User: The target is a YdhG-like domain-containing protein from Myxococcota, possibly just one domain of it, and the design is a 74-residue minibinder.

Target sequence: MATKSRREAATTTKQPSQGTKKPAAPRASPAAPRKRTSIPEPGGATVTAFLDQLDHPLKKEIHVVRQLILGVSPEIREEIKWNAPSFRTTEHFATFNLRTQDRVRLILHTGAKAKKPAQQKGRIEDPEGLLEWLAEDRCLVTLISSADIESKRAALEAILSAWIARMESP

Starting binder: SREKKERLFEAMLRVFKANRGLFGEDGSFSPEAARALLRLVRAEGSADLAVVDEVERNEDKMAEYWLQAEAEAR

This is the structural model for those sequences.
Amino acid sequence: MATKSRREAATTTKQPSQGTKKPAAPRASPAAPRKRTSIPEPGGATVTAFLDQLDHPLKKEIHVVRQLILGVSPEIREEIKWNAPSFRTTEHFATFNLRTQDRVRLILHTGAKAKKPAQQKGRIEDPEGLLEWLAEDRCLVTLISSADIESKRAALEAILSAWIARMESP
Amino acid sequence: SREKKERLFEAMLRVFKANRGLFGEDGSFSPEAARALLRLVRAEGSADLAVVDEVERNEDKMAEYWLQAEAEAR
């Protein structure tokens, strides 16, 4: 990985210094050495910078859901894709929809490629009714507050785990 | 430019809602379906054509608009 300077990593935060809170100061990515010895999360600094600049009333709740997703499996990676934080193992399976300001919406899907004949509808147990299905392989989860997230945490974690397992199993 | 992108997104929402059975209900996103949606957006006439061209040239942008518009449309 000799390119060292991931082109996008450092260049993004310079221009917008206009009254937006912090240009990217916090965890932007000091040289590397101060990280723990555990495996770093690629894209975590990029998602953090994106969320730092986001003007959304439920930003704290978005962070809570972000950490909930990452906690489901150590294999999960995050990045900005499709104009939102997005999460993948081999393929992306969850992406935020951040245009709605009064709720946190998470799109569960099987990737934006026309390759996978992924049929999840009817194959994911949802006893608490968290899923609003849009298609055979896409649905929405809507969370309206921190309390709502906590009351649904275990159910959402189970759904995400099953979702990923089906995407990895033929 | 931001306003023009918002107008494009709103146009895509209207076209998506009017044509929901034609796009994506039975499977994954495809660039071909997204291009068909953008042709309907062009025909609707409210979006800036330069912005439509920009999105159509970029598969990740087409996927972005599709994925996010589908979520907004419910």

What is the site like?

Reply: It spans strands and neighboring loops, mixing hydrophobic target residues such as W82, I107 and L134 with polar N97 and charged K81, R99 and R138. The binder approaches mainly with helix 4. All structures and binding effects here come from computation rather than measurement. Each candidate is compared with the parent, the best design so far.

User: Binder F29, in a loop, grazes target A112, K113, A114 and R138. What does F29Y do?

Reply: Predicted binding is sharply reduced. The complex cannot be modelled reliably, and the light original contacts do not explain why one added hydroxyl costs so much.

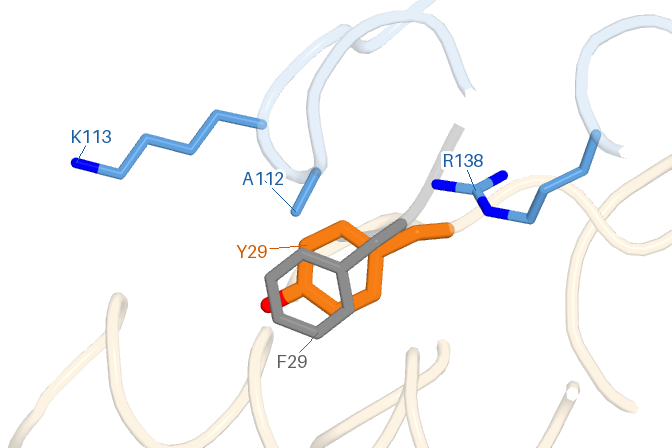
F29Y near target A112, K113 and R138, with the old side chain gray, the new one orange and target residues blue. The close-ups each come from a single predicted structure, whose polar contacts are dashed; the discussion ignores those that don't recur across predictions.

User: E70 in helix 4 rests against target L134 and forms a salt bridge with R138. How does E70W fare?

Reply: It greatly reduces predicted binding, leaving no dependable placement. Tryptophan removes the negative charge and adds bulk, and either could be responsible.

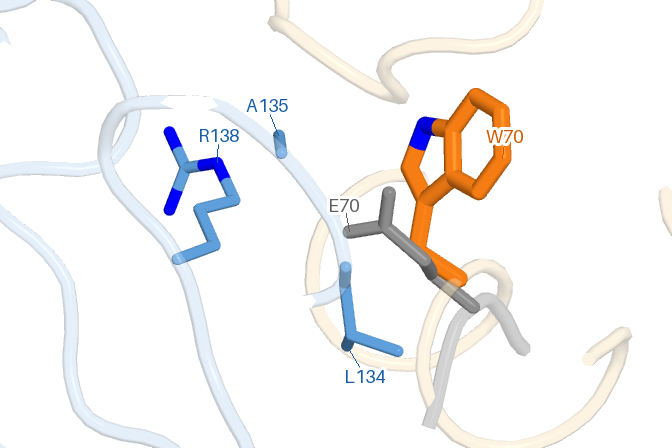
E70W beside target L134, A135 and R138.

User: And E70Q, at that same contact with L134 and R138?

Reply: Again, predicted binding is much reduced and the arrangement is uncertain. Glutamine nearly matches glutamate in shape but is neutral, so both results suggest that the charge facing target R138 matters.

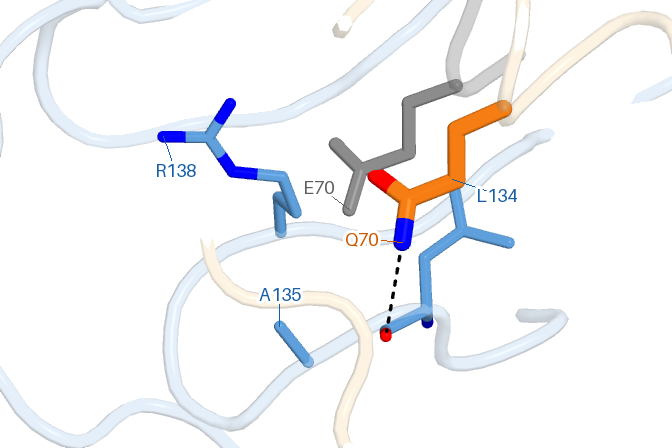
E70Q with target L134, A135 and R138.

User: Consider F29V/D60F/E72L. F29 brushes the target, D60 pairs with target K81, and E72 lies against R99 while hydrogen bonding to T100.

Reply: Predicted binding is heavily reduced, with no trustworthy model of the complex. Replacing acids with hydrophobic residues may strand their polar partners, but no single mutation can be blamed. The starting design remains the parent.

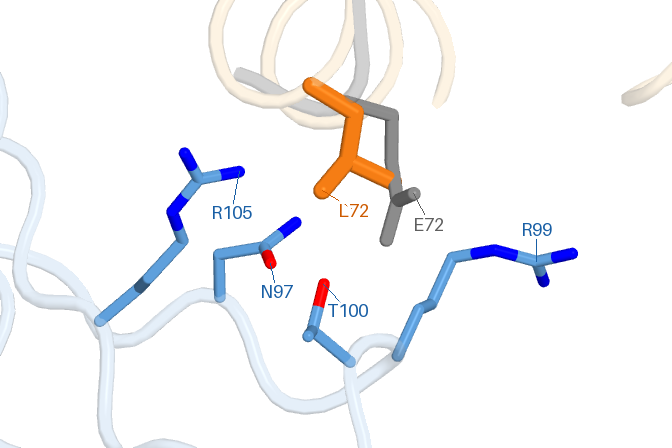
E72L overlaid on the earlier design's pose, with target N97, R99, T100 and R105.

User: What about D60S/A71V/R74M? D60 has that salt bridge, A71 sits against target N97 and I107 with its backbone bonded to R105, and R74 skims R105, L134 and L140.

Reply: The reduction in predicted binding is large, and the binder's position is unresolved. Branched valine might crowd the space alanine occupies, though the lost charges are possible causes too.

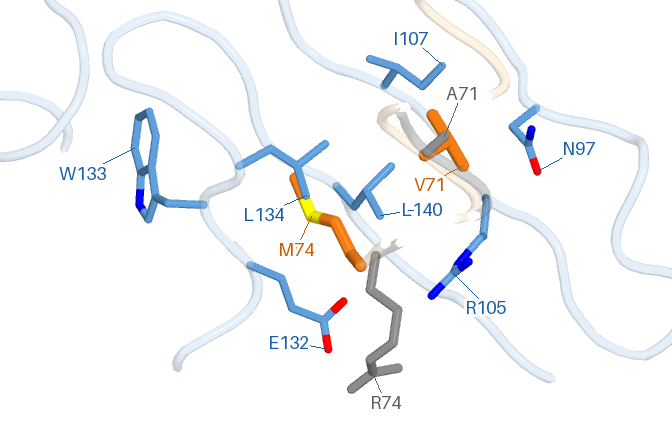
R74M and A71V overlaid on the earlier design's pose, with target N97, R105, I107 and L134.

User: Take A63I/Q68D/A71R. A63 contacts target A112, Q68 hydrogen bonds to N97 and the backbones of W82 and F96, and A71 meets N97, I107 and R105.

Reply: Predicted binding is strongly reduced, again without a credible complex. Aspartate is shorter than glutamine and lacks its donor group, while arginine would bring bulk and positive charge near target R105. These possibilities cannot be separated.

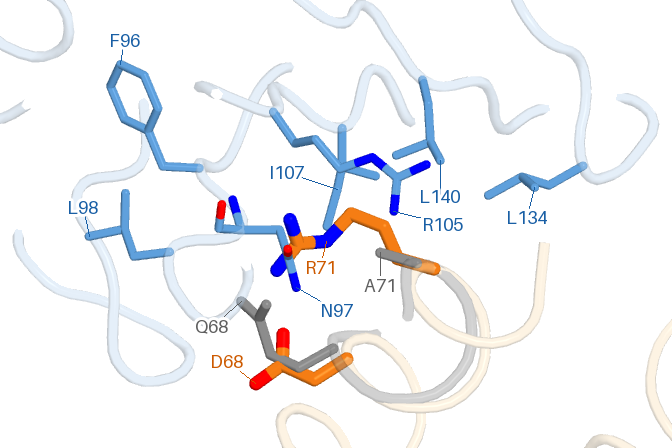
Q68D and A71R overlaid on the earlier design's pose, with target F96, N97, R105 and I107.

User: What happens with A63H, where the alanine touches only target A112?

Reply: Predicted binding is improved, and this becomes the parent. H63 keeps A112 and reaches target W82, both leaning on it and hydrogen bonding to it. Binder D60 also bonds to W82, D26 meets E136, and the R74 backbone bonds to R105. A polar ring probably fills room that alanine leaves empty.

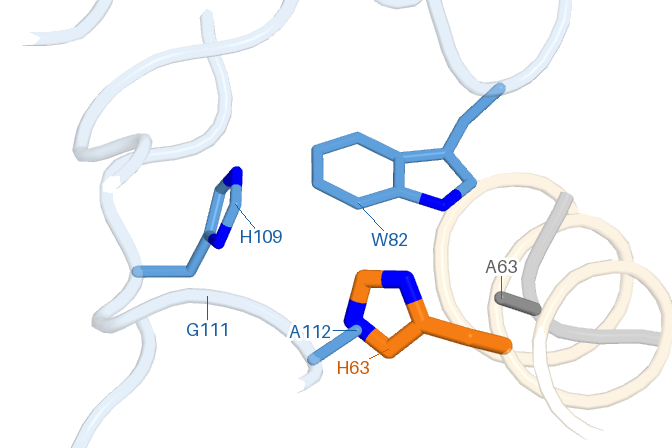
A63H among target W82, H109, G111 and A112.

User: In this parent, E72 contacts target N97 and R99 and hydrogen bonds to N97 and T100. What does E72S give?

Reply: It improves predicted binding and is carried forward. S72 retains only a hydrogen bond to target N97. A small polar group may make that bond without having to immobilize a long, charged side chain.

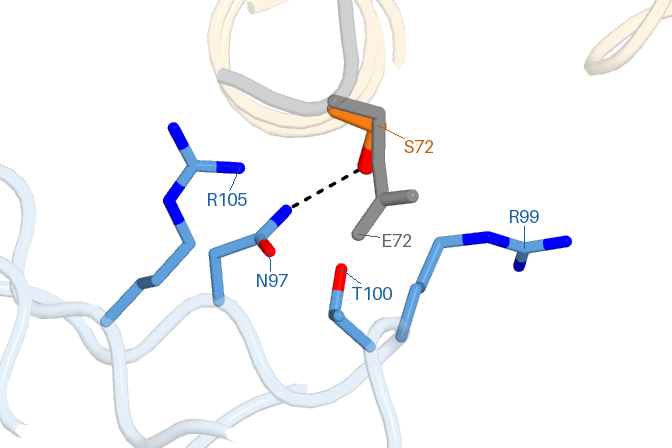
E72S near target N97, R99, T100 and R105.

User: How about F23I/P31H/E64W/L67I? F23 and P31 make no lasting target contact. E64 lies against target W82 and N83, and L67 against W82, T95, I107 and H109.

Reply: This candidate has reduced predicted binding. W64 covers target W82, T95, H109 and A112, while I67 touches I107 and R138. H31 and H63 reach A114 and K61 meets W82, but H63 loses W82 and the D60 salt bridge to K81 disappears. The bulky tryptophan may displace its neighbors, though its effect is not isolated.

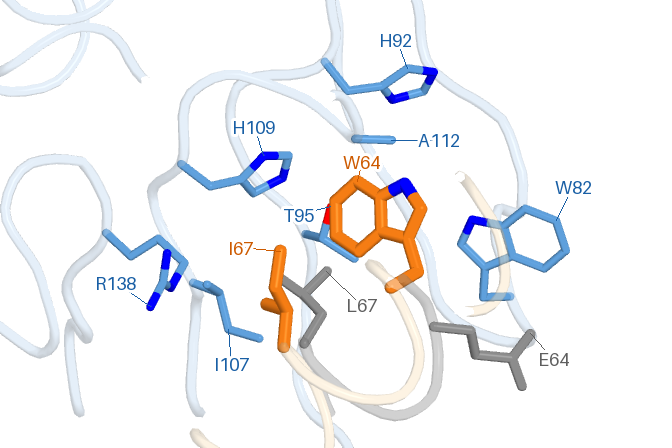
E64W and L67I with target W82, T95, I107, H109, A112 and R138.

User: R2, in helix 1, has no persistent contact with the target. What of R2Q?

Reply: Predicted binding is essentially unchanged. Q2 also stays clear of the target, so this charge seems to matter little. The parent keeps R2.

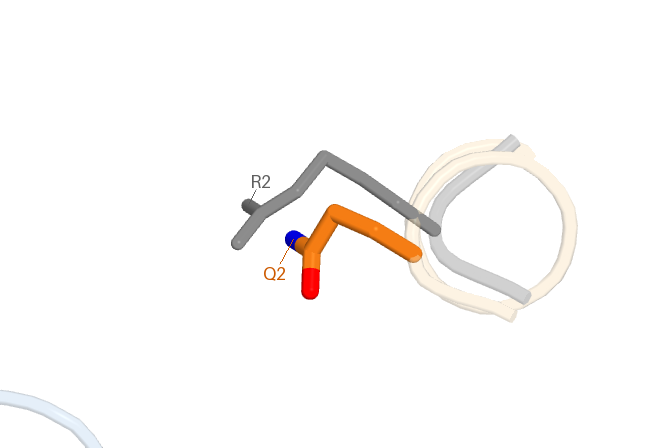
R2Q, with no target residue near enough to draw.

User: F9, also in helix 1, rests on target R99. How does F9L do?

Reply: Predicted binding is markedly reduced, although L9 still touches R99. Binder H63 trades target W82 for G111, and E64 leaves N83 for a salt bridge with K81. The aromatic ring may suit arginine's flat, charged group better, or help hold the binder's helices in place.

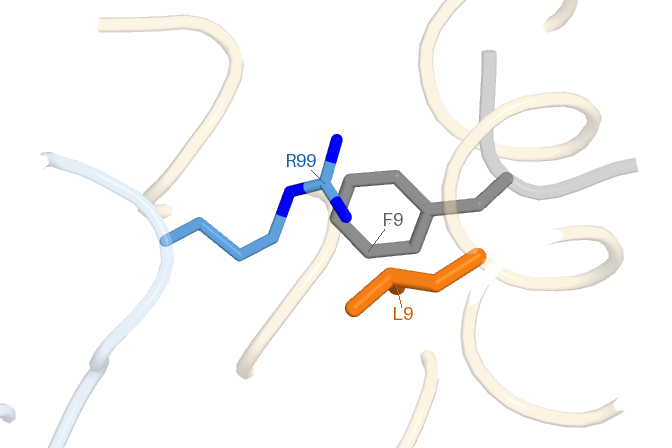
F9L beside target R99.

User: Loop residue E25 makes no regular target contact. What follows from E25D?

Reply: There is no appreciable change in predicted binding, so E25 stays. D25 preserves the charge and does not engage the target. Neighboring D26 gains a backbone hydrogen bond with target E136, without evident benefit.

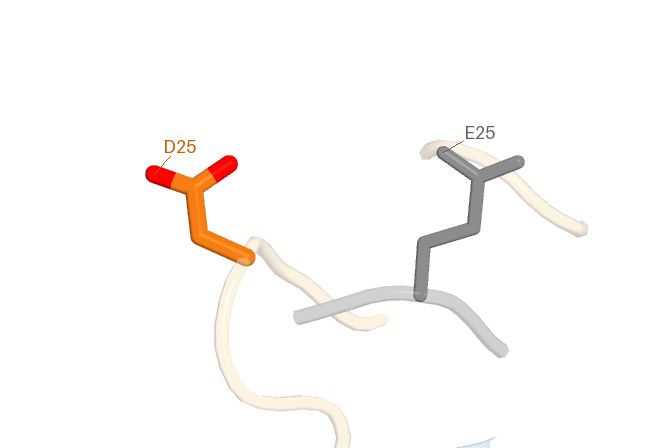
E25D, with the old binder overlaid on the new pose and no target residue near enough to draw.

User: S72 hydrogen bonds to target N97. What is the result of S72I?

Reply: A large reduction in predicted binding. I72 only brushes target N97, R99, T100 and R105, and binder R74 loses L140. Unlike serine and glutamate, isoleucine has no side-chain group to bond with N97, and its branched shape probably fits this polar spot poorly.

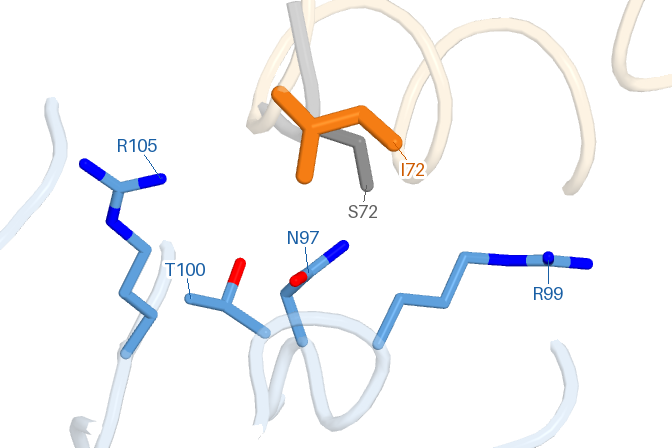
S72I among target N97, R99, T100 and R105.

User: E6 in helix 1 forms a salt bridge with target R99. And with E6D?

Reply: Predicted binding stays about level, and the parent keeps E6. The shorter aspartate hardly reaches R99, suggesting that this salt bridge contributes little.

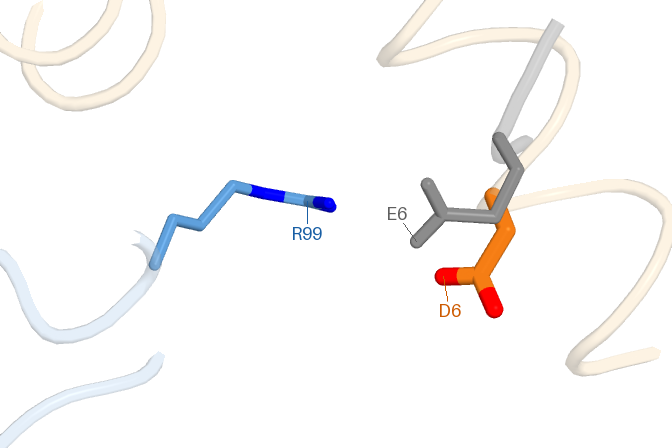
E6D near target R99.

User: What about S28R/F29Y/E64Q? S28 touches target P117 and hydrogen bonds to D137, F29 grazes A112 and R138, and E64 contacts W82 and N83.

Reply: Together they improve predicted binding, giving a new parent. R28 lies along target P117 and D137 and hydrogen bonds to Q119, the Y29 backbone bonds to D137, and Q64 meets K81 and W82. H63 moves from W82 to H109 and G111, and L67 from W82 to R138.

Arginine plausibly suits the acidic target loop, but no mutation can take sole credit. F29Y alone is very damaging in the starting design, so its effect apparently depends on the surrounding sequence.

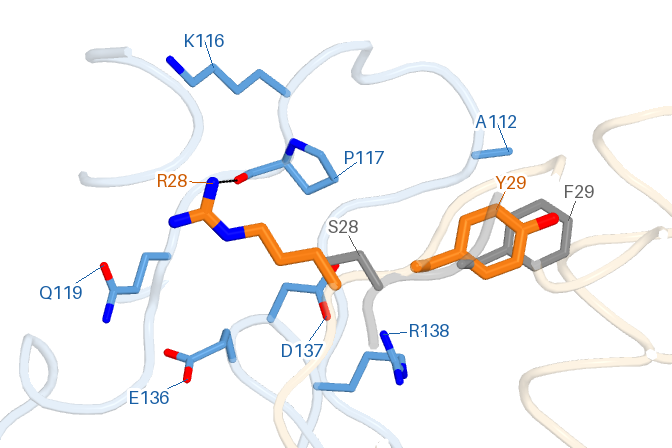
S28R and F29Y with target A112, P117, Q119, D137 and R138.

User: Consider R2Q/G21A/D26G/A33L. R2, G21 and A33 have no consistent target contacts, and D26 sits close to the similarly charged target E136.

Reply: Predicted binding is improved, and all four are carried forward. G26 makes a backbone-to-backbone hydrogen bond with target E136. Q2 skims N83, while A21 and L33 stay off the interface. Binder R74 gains E132 and a bond to the W133 backbone, and R28 leaves P117. Relief of charge repulsion is a reasonable explanation, though D26G is not tested alone.

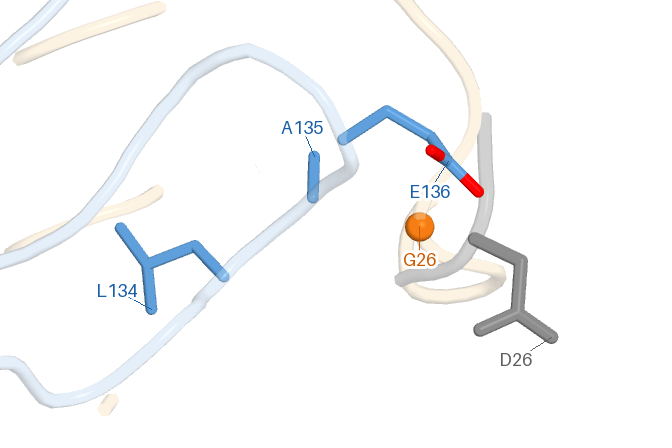
D26G beside target L134, A135 and E136.

User: R74 now lies against target E132, L134 and L140, with a salt bridge to E132 and a hydrogen bond to the W133 backbone. What does R74Y do?

Reply: It leaves predicted binding much the same, so R74 stays. Y74 keeps only target L134. The A71 backbone bond to R105 is lost, while R28 gains one to the P117 backbone. The terminal arginine's many contacts appear largely replaceable.

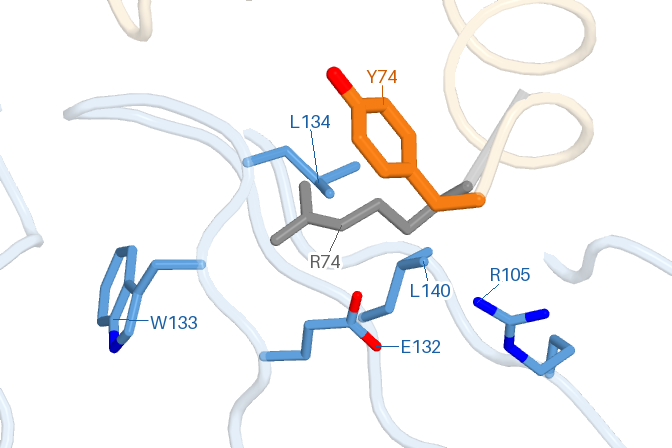
R74Y with target R105, E132, W133, L134 and L140.

User: Which design is best overall?

Reply: The one carrying R2Q/G21A/D26G/S28R/F29Y/A33L/A63H/E64Q/E72S. Its predicted binding is greatly improved over the start, and its interface is modelled with confidence.

Final binder: SQEKKERLFEAMLRVFKANRALFGEGGRYSPELARALLRLVRAEGSADLAVVDEVERNEDKMHQYWLQAEASAR

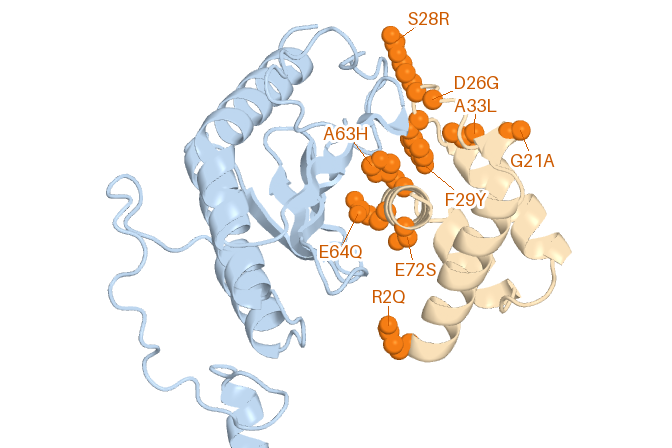
The final complex, with the target pale blue, the binder pale orange and side chains that differ from the start as orange spheres.

User: What does this target want from a binder?

Reply: The predictions favor a mixed polar and hydrophobic face on helix 4. Single mutations give the clearest guidance: a negative charge at binder position 70 for target R138, a small polar residue at 72 for N97, histidine over alanine at 63 near A112, and, in helix 1, an aromatic ring at 9 against R99.

Less directly, they favor keeping binder D60 paired with target K81, L67 against I107 and H109, Q68 bonded to F96 and N97, and a small A71 beside I107. These are changed only in combinations. The binder loop at 26 to 29 adds backbone bonds to target E136, D137 and R138, and appears to prefer glycine at 26 and arginine at 28 near that acidic stretch.

Binder positions 2, 6, 25 and 74 tolerate the substitutions tried. The predictions argue against removing the charge at 70, putting a branched hydrophobic residue at 72 or swapping the ring at 9 for leucine, and they suggest caution with extra bulk at 64 and 71.